Reading a minibinder interface on PTS sugar transporter subunit IIA

This site on PTS sugar transporter subunit IIA, from Spirochaetales, mixes greasy helix and loop surfaces with charged side chains and exposed backbone. A 68-residue minibinder must cover the nonpolar parts without stranding polar groups away from water. All structures and outcomes here are computed, so every effect on binding is a prediction, not a measurement.

Target sequence, possibly one domain of the protein: MTLLEAIDKSMIKVPLTAASGKEVVEELVSLYADREGLLPGRKDEIISLIMARESLGSTAMENGIAIPHAKIPGLSKPAVMIGVSRLPVPFGDSEHKGTKIFFLVLAPEENPTEHIQILASIAKLCSSSLFVRMLESAKSADDVYQLFFD

Starting binder: SERERRDRELAELGRGVFEAALAGYGGDEDRALRFVTNVFAPDLTPEQLRVVRRVAREVLAEHRRENA

Here is the predicted structure of the unmutated complex.
């Protein structure tokens, strides 16, 4: 599954309402949990796995992007959630100016290479300062969605 | 062979990610290397990590020549 195949408009939140990194992860995982009808315990497990992975080494970049992710037991295919914050959110190292754009990636345990390709695709797109500025200025989930398909 | 194909694909992917990380970190080699390591290390075997590290060294050498 490629990044473009994983993009789902219902999995995009603009603007994010969260003010902390954990709250952003909670807000984005809630989109997934609602789509999949997950019980609260499963949702909490996913959030915990992502926060644990981030603590091993921050995925925040200086250009205001972060790619929080984790391998999720029992997941059959990758999932990608995208969030855009109006204000910088503390995420990762204290040297950071804060993060405005979040790509949250859930990966199956059985196909580790597939989500690495998704992560690499995100990193390559976000090396473009124009693409990052367009994401930062998006007014809605539709605006973000169109950046991938227009 | 299948192993040779996988190694080539992994090397190409690793190069692309490291180049993107350098751009995203404004050319900061140490931060770019840490980011790429953080993205890949939990998900790769030791053999695969050796391939990615080799490619990162190549990209660093190129970057240093371009910015000398």
């Amino acid at each position: 599954m490629t990044l473009l195949e994983a993009i789902d408009k219902s999995m995009i939140k603009v603007p994010l309402t969260a003010a902390s990194g954990k709250e952003v992860v909670e807000e984005l995982v809630s989109l997934y949990a609602d789509r999949e009808g997950l019980l609260p315990g499963r949702k909490d497990e996913i959030i915990s796995l992502i926060m644990a992975r981030e603590s091993l080494g921050s995925t925040a970049m200086e250009n205001g992007i972060a790619i929080p992710h984790a391998k999720i037991p029992g997941l059959s295919k990758p999932a990608v959630m995208i969030g855009v914050s109006r204000l910088p959110v503390p995420f990762g190292d204290s040297e950071h100016k804060g993060t405005k754009i979040f790509f949250l990636v859930l990966a199956p345990e059985e196909n580790p290479t597939e989500h690495i390709q998704i992560l690499a695709s995100i990193a390559k797109l976000c090396s473009s300062s124009l693409f990052v500025r367009m994401l930062e200025s998006a007014k809605s989930a539709d605006d973000v969605y169109q950046l991938f398909f227009d | 062979s299948e192993r040779e194909r996988r190694d080539r694909e992994l090397a190409e992917l690793g190069r692309g990610v490291f180049e993107a990380a350098l751009a995203g970190y404004g050319g900061d080699e140490d931060r770019a290397l840490r980011f790429v390591t953080n993205v890949f290390a939990p998900d790769l075997t030791p053999e695969q990590l050796r391939v990615v590290r080799r490619v990162a060294r190549e990209v660093l050498a190129e970057h240093r020549r371009e910015n000398a």

Each design makes swaps in the binder and is compared with the reference, the best design so far. The starting binder is the reference until another outranks it.

What happens with G to A at position 24?

Prediction: The design ranks about the same. In the binder's first helix, G24 only grazes target M61, E62 and N63, and the added methyl group still just skims M61 and N63.

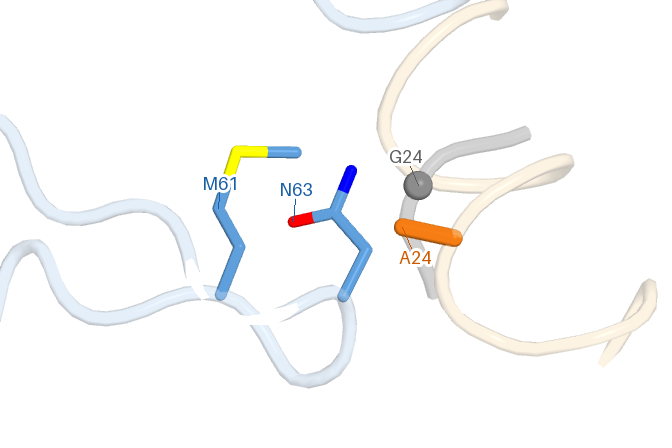
G to A at position 24 near target M61 and N63, with the old side chain gray, the new one orange and target residues blue. The close-ups each come from a single predicted structure, whose polar contacts are dashed; only those that persist from model to model count as bonds in the text.

How does A to V at position 23 fare?

Prediction: The ranking holds steady. Valine turns a glancing contact between the first helix and target S127 into real packing, but binder L13 loses target A120.

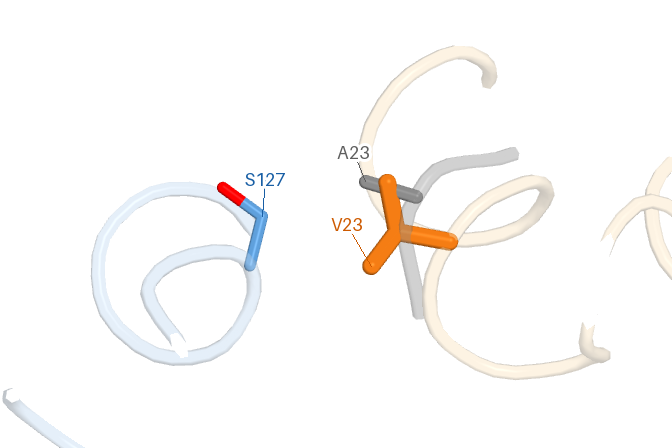
A to V at position 23, beside target S127.

What about Y to I at position 25?

Prediction: There is little change. Both residues rest against target E62 from the first helix, so this contact apparently needs no aromatic ring.

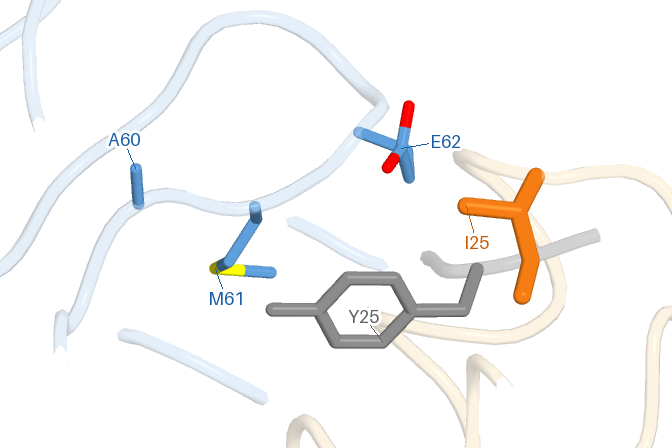
Y to I at position 25, with target A60, M61 and E62.

What comes of L to Y at position 13 with D to N at position 43?

Prediction: This design ranks worse. In the reference, L13 in the first helix lies against target I116, Q117 and A120, while D43 in the second touches I116. The new design has no reliable placement, so neither the added bulk nor the lost charge can be singled out.

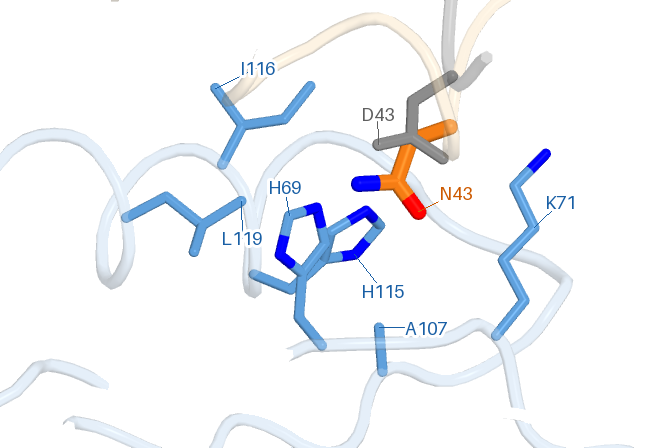
D to N at position 43, with target H69, K71, H115 and I116.

How does N to Y at position 38 rank?

Prediction: It ranks worse. N38, in the second helix, hydrogen-bonds through its backbone to target R53. Tyrosine has the same backbone, so its large ring may be the difficulty, but the modelled binding arrangement is too uncertain to tell.

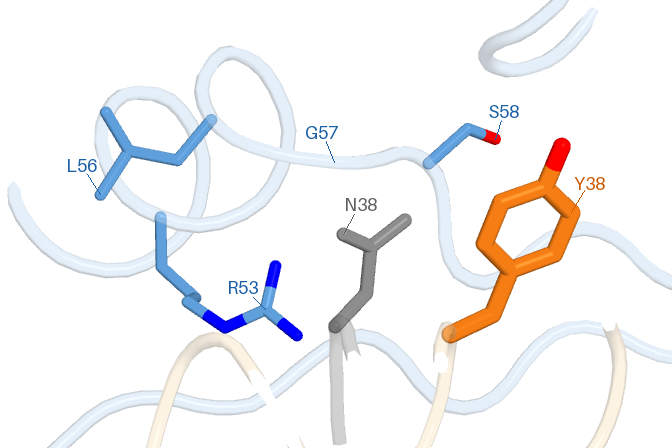
N to Y at position 38, with target R53, L56, G57 and S58.

What does Y to S at position 25 do?

Prediction: The design stays level with the reference. Small serine hardly reaches target E62, suggesting that tyrosine's packing there contributes little in this reference.

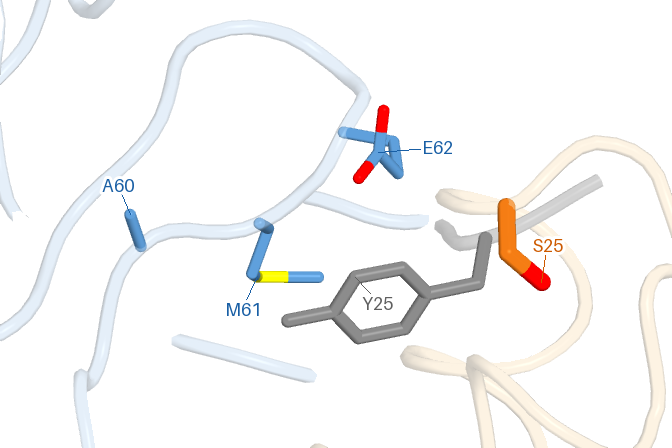
Y to S at position 25, near target A60, M61 and E62.

What follows from D to E at position 43?

Prediction: The rank is essentially unchanged. The longer acid keeps target I116, forms a salt bridge with K71, and both hydrogen-bonds to and leans on H115. The contacts do not explain why no gain follows.

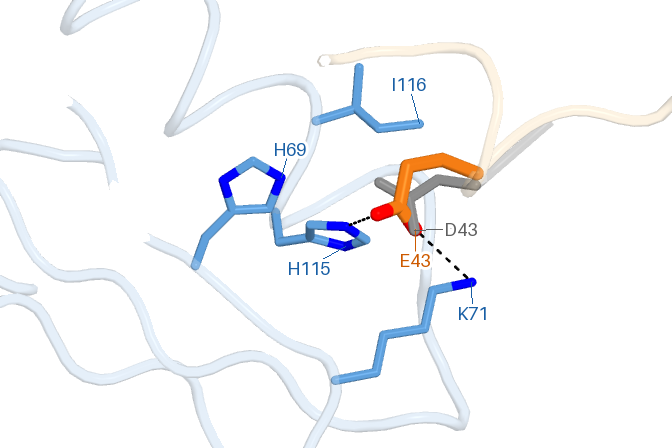
D to E at position 43, among target H69, K71, H115 and I116.

What about G to A at position 24 with F to W at position 35?

Prediction: The pair ranks better and becomes the reference. A24 now nestles against target M61. In the second helix, W35 keeps phenylalanine's contacts with target T59 and M61, reaches I67 and A123, and hydrogen-bonds to the T59 backbone. Tryptophan offers a broader ring and an NH donor, suiting a greasy patch edged by exposed backbone. Since A24 alone made no difference, W35 is the likelier cause, though the two may cooperate.

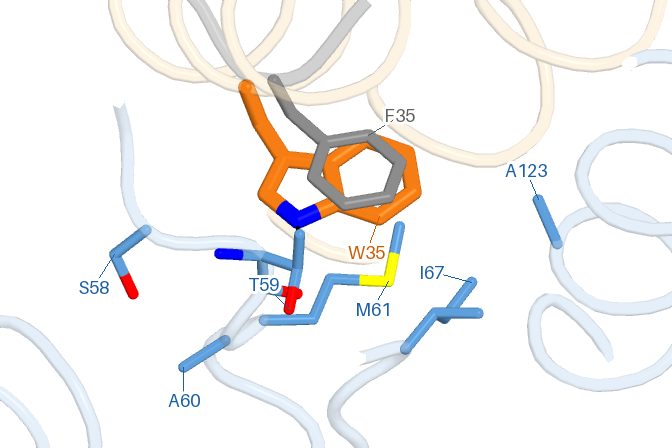
F to W at position 35, with target T59, M61, I67 and A123.

How does F to Y at position 40 fare?

Prediction: The design ranks worse. From the second helix, F40 touches target I116, L119 and A120, whereas tyrosine keeps only I116. Binder A20 gains target A123, but binder A24 and V39 lose M61 and T59 respectively. The hydroxyl may fit this nonpolar surface poorly.

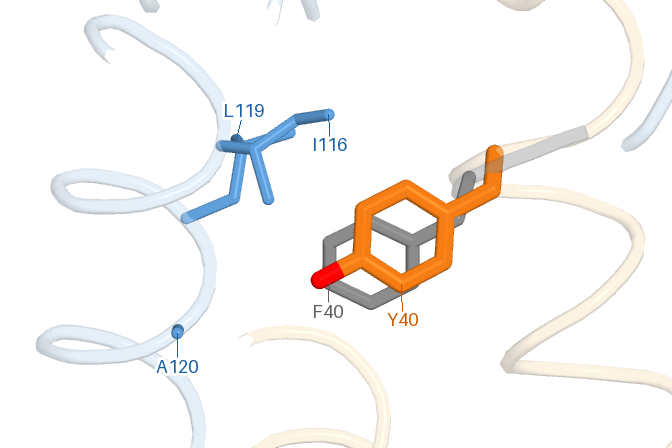
F to Y at position 40, facing target I116, L119 and A120.

What happens with L to Q at position 13?

Prediction: It ranks much as the reference does. Glutamine stays against target Q117 but gives up A120, while binder A20 picks up A123. This position seems to tolerate a polar side chain.

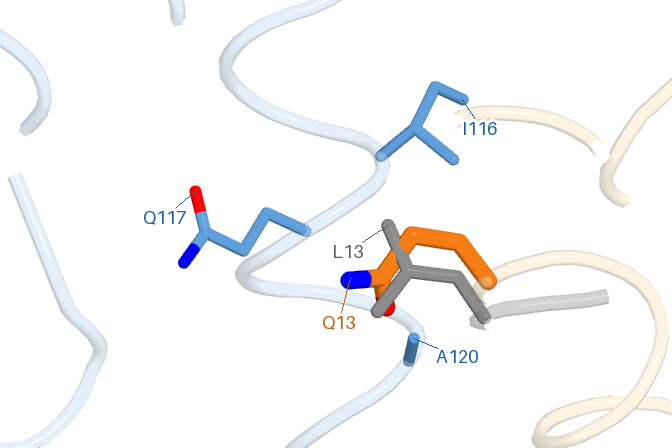
L to Q at position 13, with target I116, Q117 and A120.

What does F to L at position 40 do?

Prediction: This swap ranks better and is carried forward. Like tyrosine, leucine keeps only target I116, so losing L119 and A120 cannot alone explain either outcome. Binder L13 shifts from target A120 to I116, and binder A20 gains A123. A smaller, wholly nonpolar side chain may let the helices settle more comfortably.

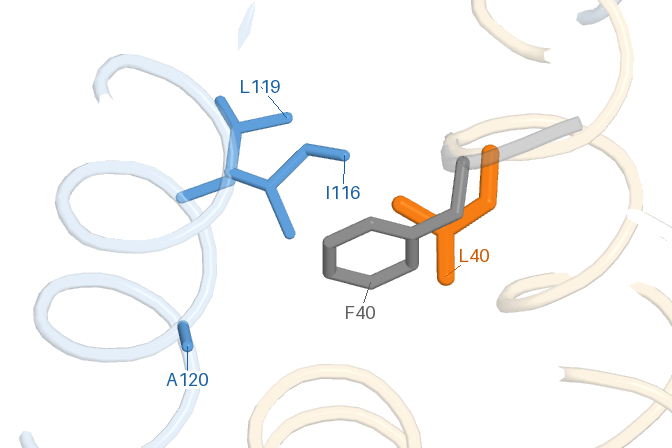
F to L at position 40, facing target I116, L119 and A120.

What about V to L at position 39?

Prediction: The design ranks better and takes over as the reference. This second-helix position retains its backbone hydrogen bond to target R53 and its packing on T59, and leucine extends to I67 and L119. The longer side chain probably fills nonpolar space that valine leaves open.

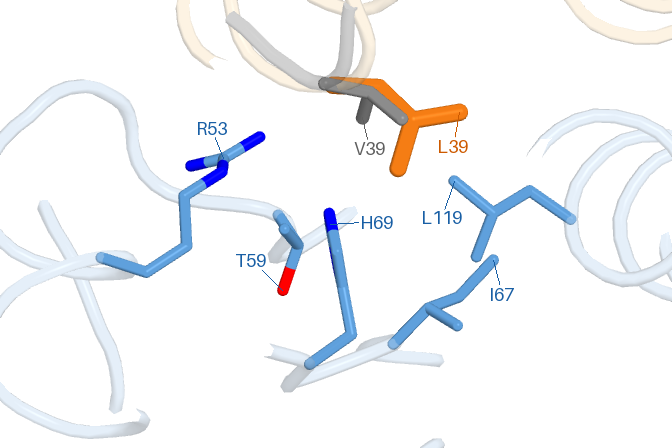
V to L at position 39, with target R53, T59, I67 and L119.

What comes of E to R at position 9 with G to H at position 26?

Prediction: Together they leave the rank about where it is. In the first helix, E9 has no lasting target contact, while R9 hydrogen-bonds to target Q117. Loop position 26 makes no stable contact with either residue.

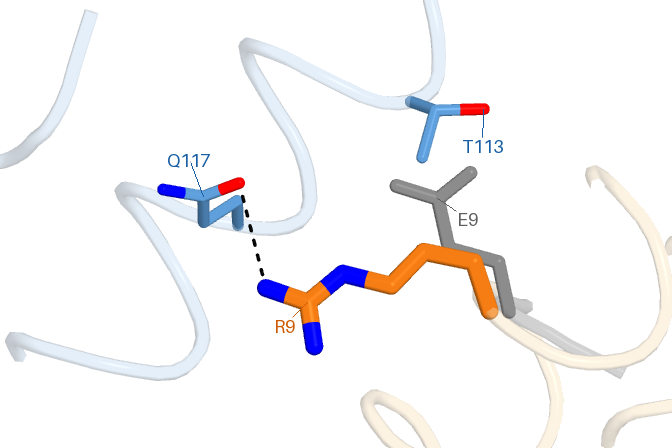
E to R at position 9, near target T113 and Q117.

How do R to P at position 31 and L to F at position 44 fare together?

Prediction: They rank worse. Proline removes the salt bridge from binder R31 to target E62 and may strain the second helix. In the following loop, F44 keeps leucine's contact with target I116 and adds P112. Proline is a plausible cause, but neither swap is tested alone.

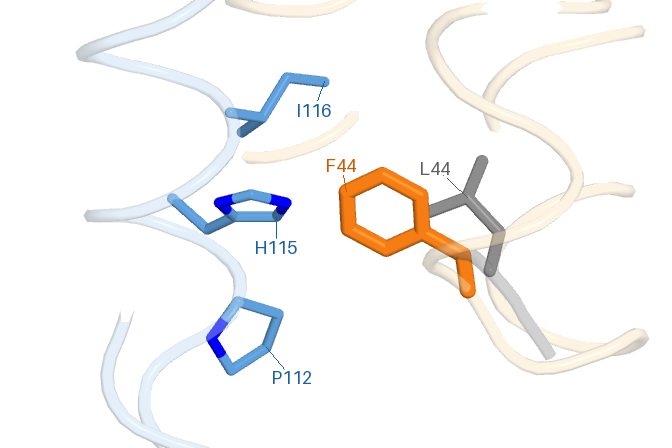
L to F at position 44, with target P112, H115 and I116.

What does E to R at position 9 do alone?

Prediction: The result is a near tie. Arginine again supplies a hydrogen bond to target Q117 that glutamate lacks, perhaps worth little because water competes for it.

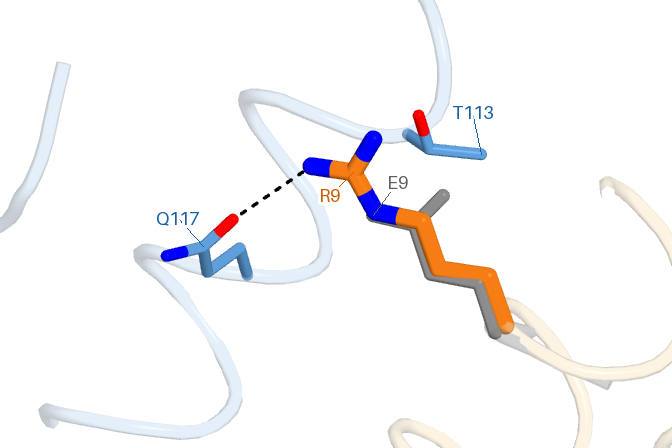
E to R at position 9, beside target T113 and Q117.

What follows from Y to L at position 25 with L to P at position 40?

Prediction: The design ranks far worse. In the reference, Y25 lies against target M61 and E62 and hydrogen-bonds to the E62 backbone, while L40 touches I116. The new design yields no trustworthy binding arrangement. Proline may disrupt the second helix, but leucine also lacks tyrosine's hydroxyl, and their effects cannot be separated.

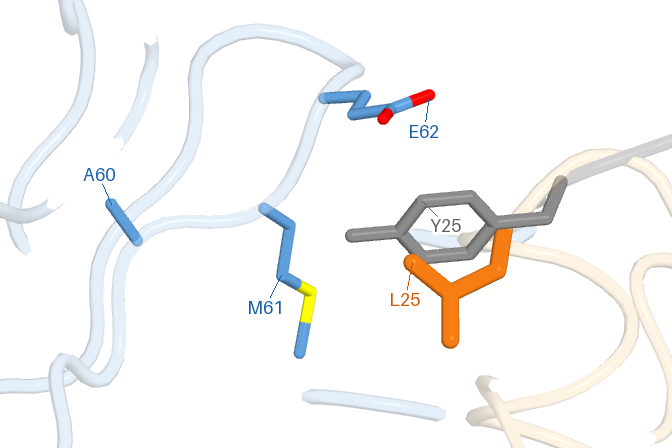
Y to L at position 25, with target A60, M61 and E62.

How does A to V at position 23 fare in the current reference?

Prediction: Once more, the rank hardly moves. Valine presses on target S127 where alanine only brushes it, suggesting that extra nonpolar contact with this small polar residue adds little.

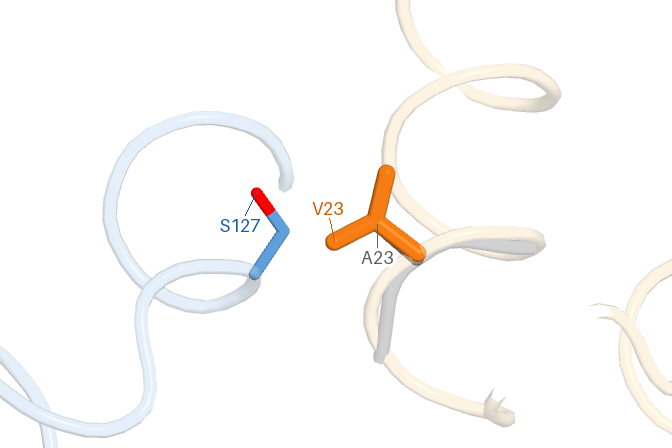
A to V at position 23, next to target S127.

What happens with D to P at position 43?

Prediction: It ranks far worse. In this reference, D43 forms a salt bridge with target R53, hydrogen-bonds to H69 and H115, and binds K71 through its backbone. Proline merely rests on H115 and I116. Binder N38 gains hydrogen bonds to the target's G57 and S58 backbone, but binder L39 loses R53 and T59, and binder A20 loses A123. Losing the acid and constraining the backbone probably both matter.

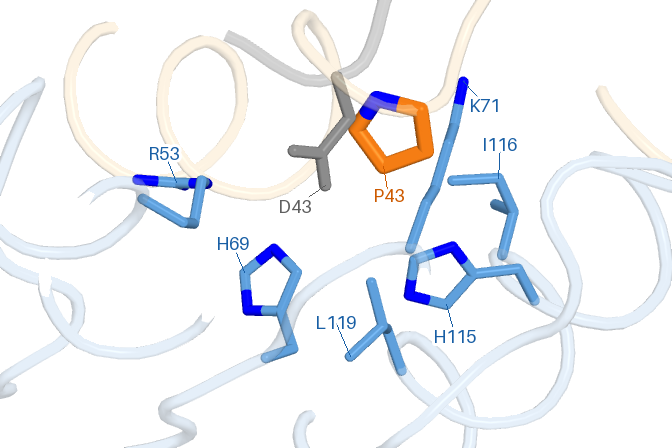
D to P at position 43, with target R53, H69, K71, H115 and I116.

The best design overall carries A24, W35, L39 and L40. It ranks far better than the start, and its predicted interface is confident.

Final binder: SERERRDRELAELGRGVFEAALAAYGGDEDRALRWVTNLLAPDLTPEQLRVVRRVAREVLAEHRRENA

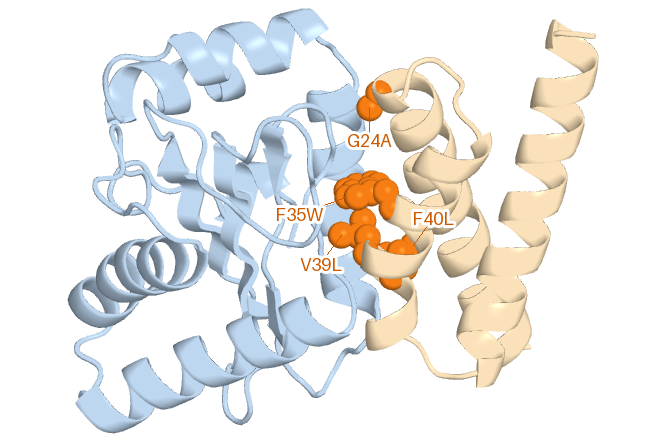
The final complex, with the target pale blue, the binder pale orange and side chains that differ from the start as orange spheres.

What does this target want from a binder?

The predictions favor a well-fitted nonpolar core on the binder's second helix. Tryptophan at 35, alongside alanine at 24, covers target M61, I67 and A123 and hydrogen-bonds to the T59 and A60 backbone. Leucine at 39 reaches target I67 and L119, and leucine at 40 suits I116 better than either aromatic residue tried.

Around that core, the predictions favor keeping an acid at 43, facing target R53, H69, K71 and H115, and retain R31 opposite target E62. The first helix contributes packing from L10, L13, V17, A20 and Y25, though positions 13 and 25 tolerate some swaps in earlier references. Added contacts at 9 and 23 bring no clear gain. The predictions argue against tyrosine at 38 or 40 and against proline in the second helix at 43, and possibly at 31 and 40, where it appears only in paired swaps.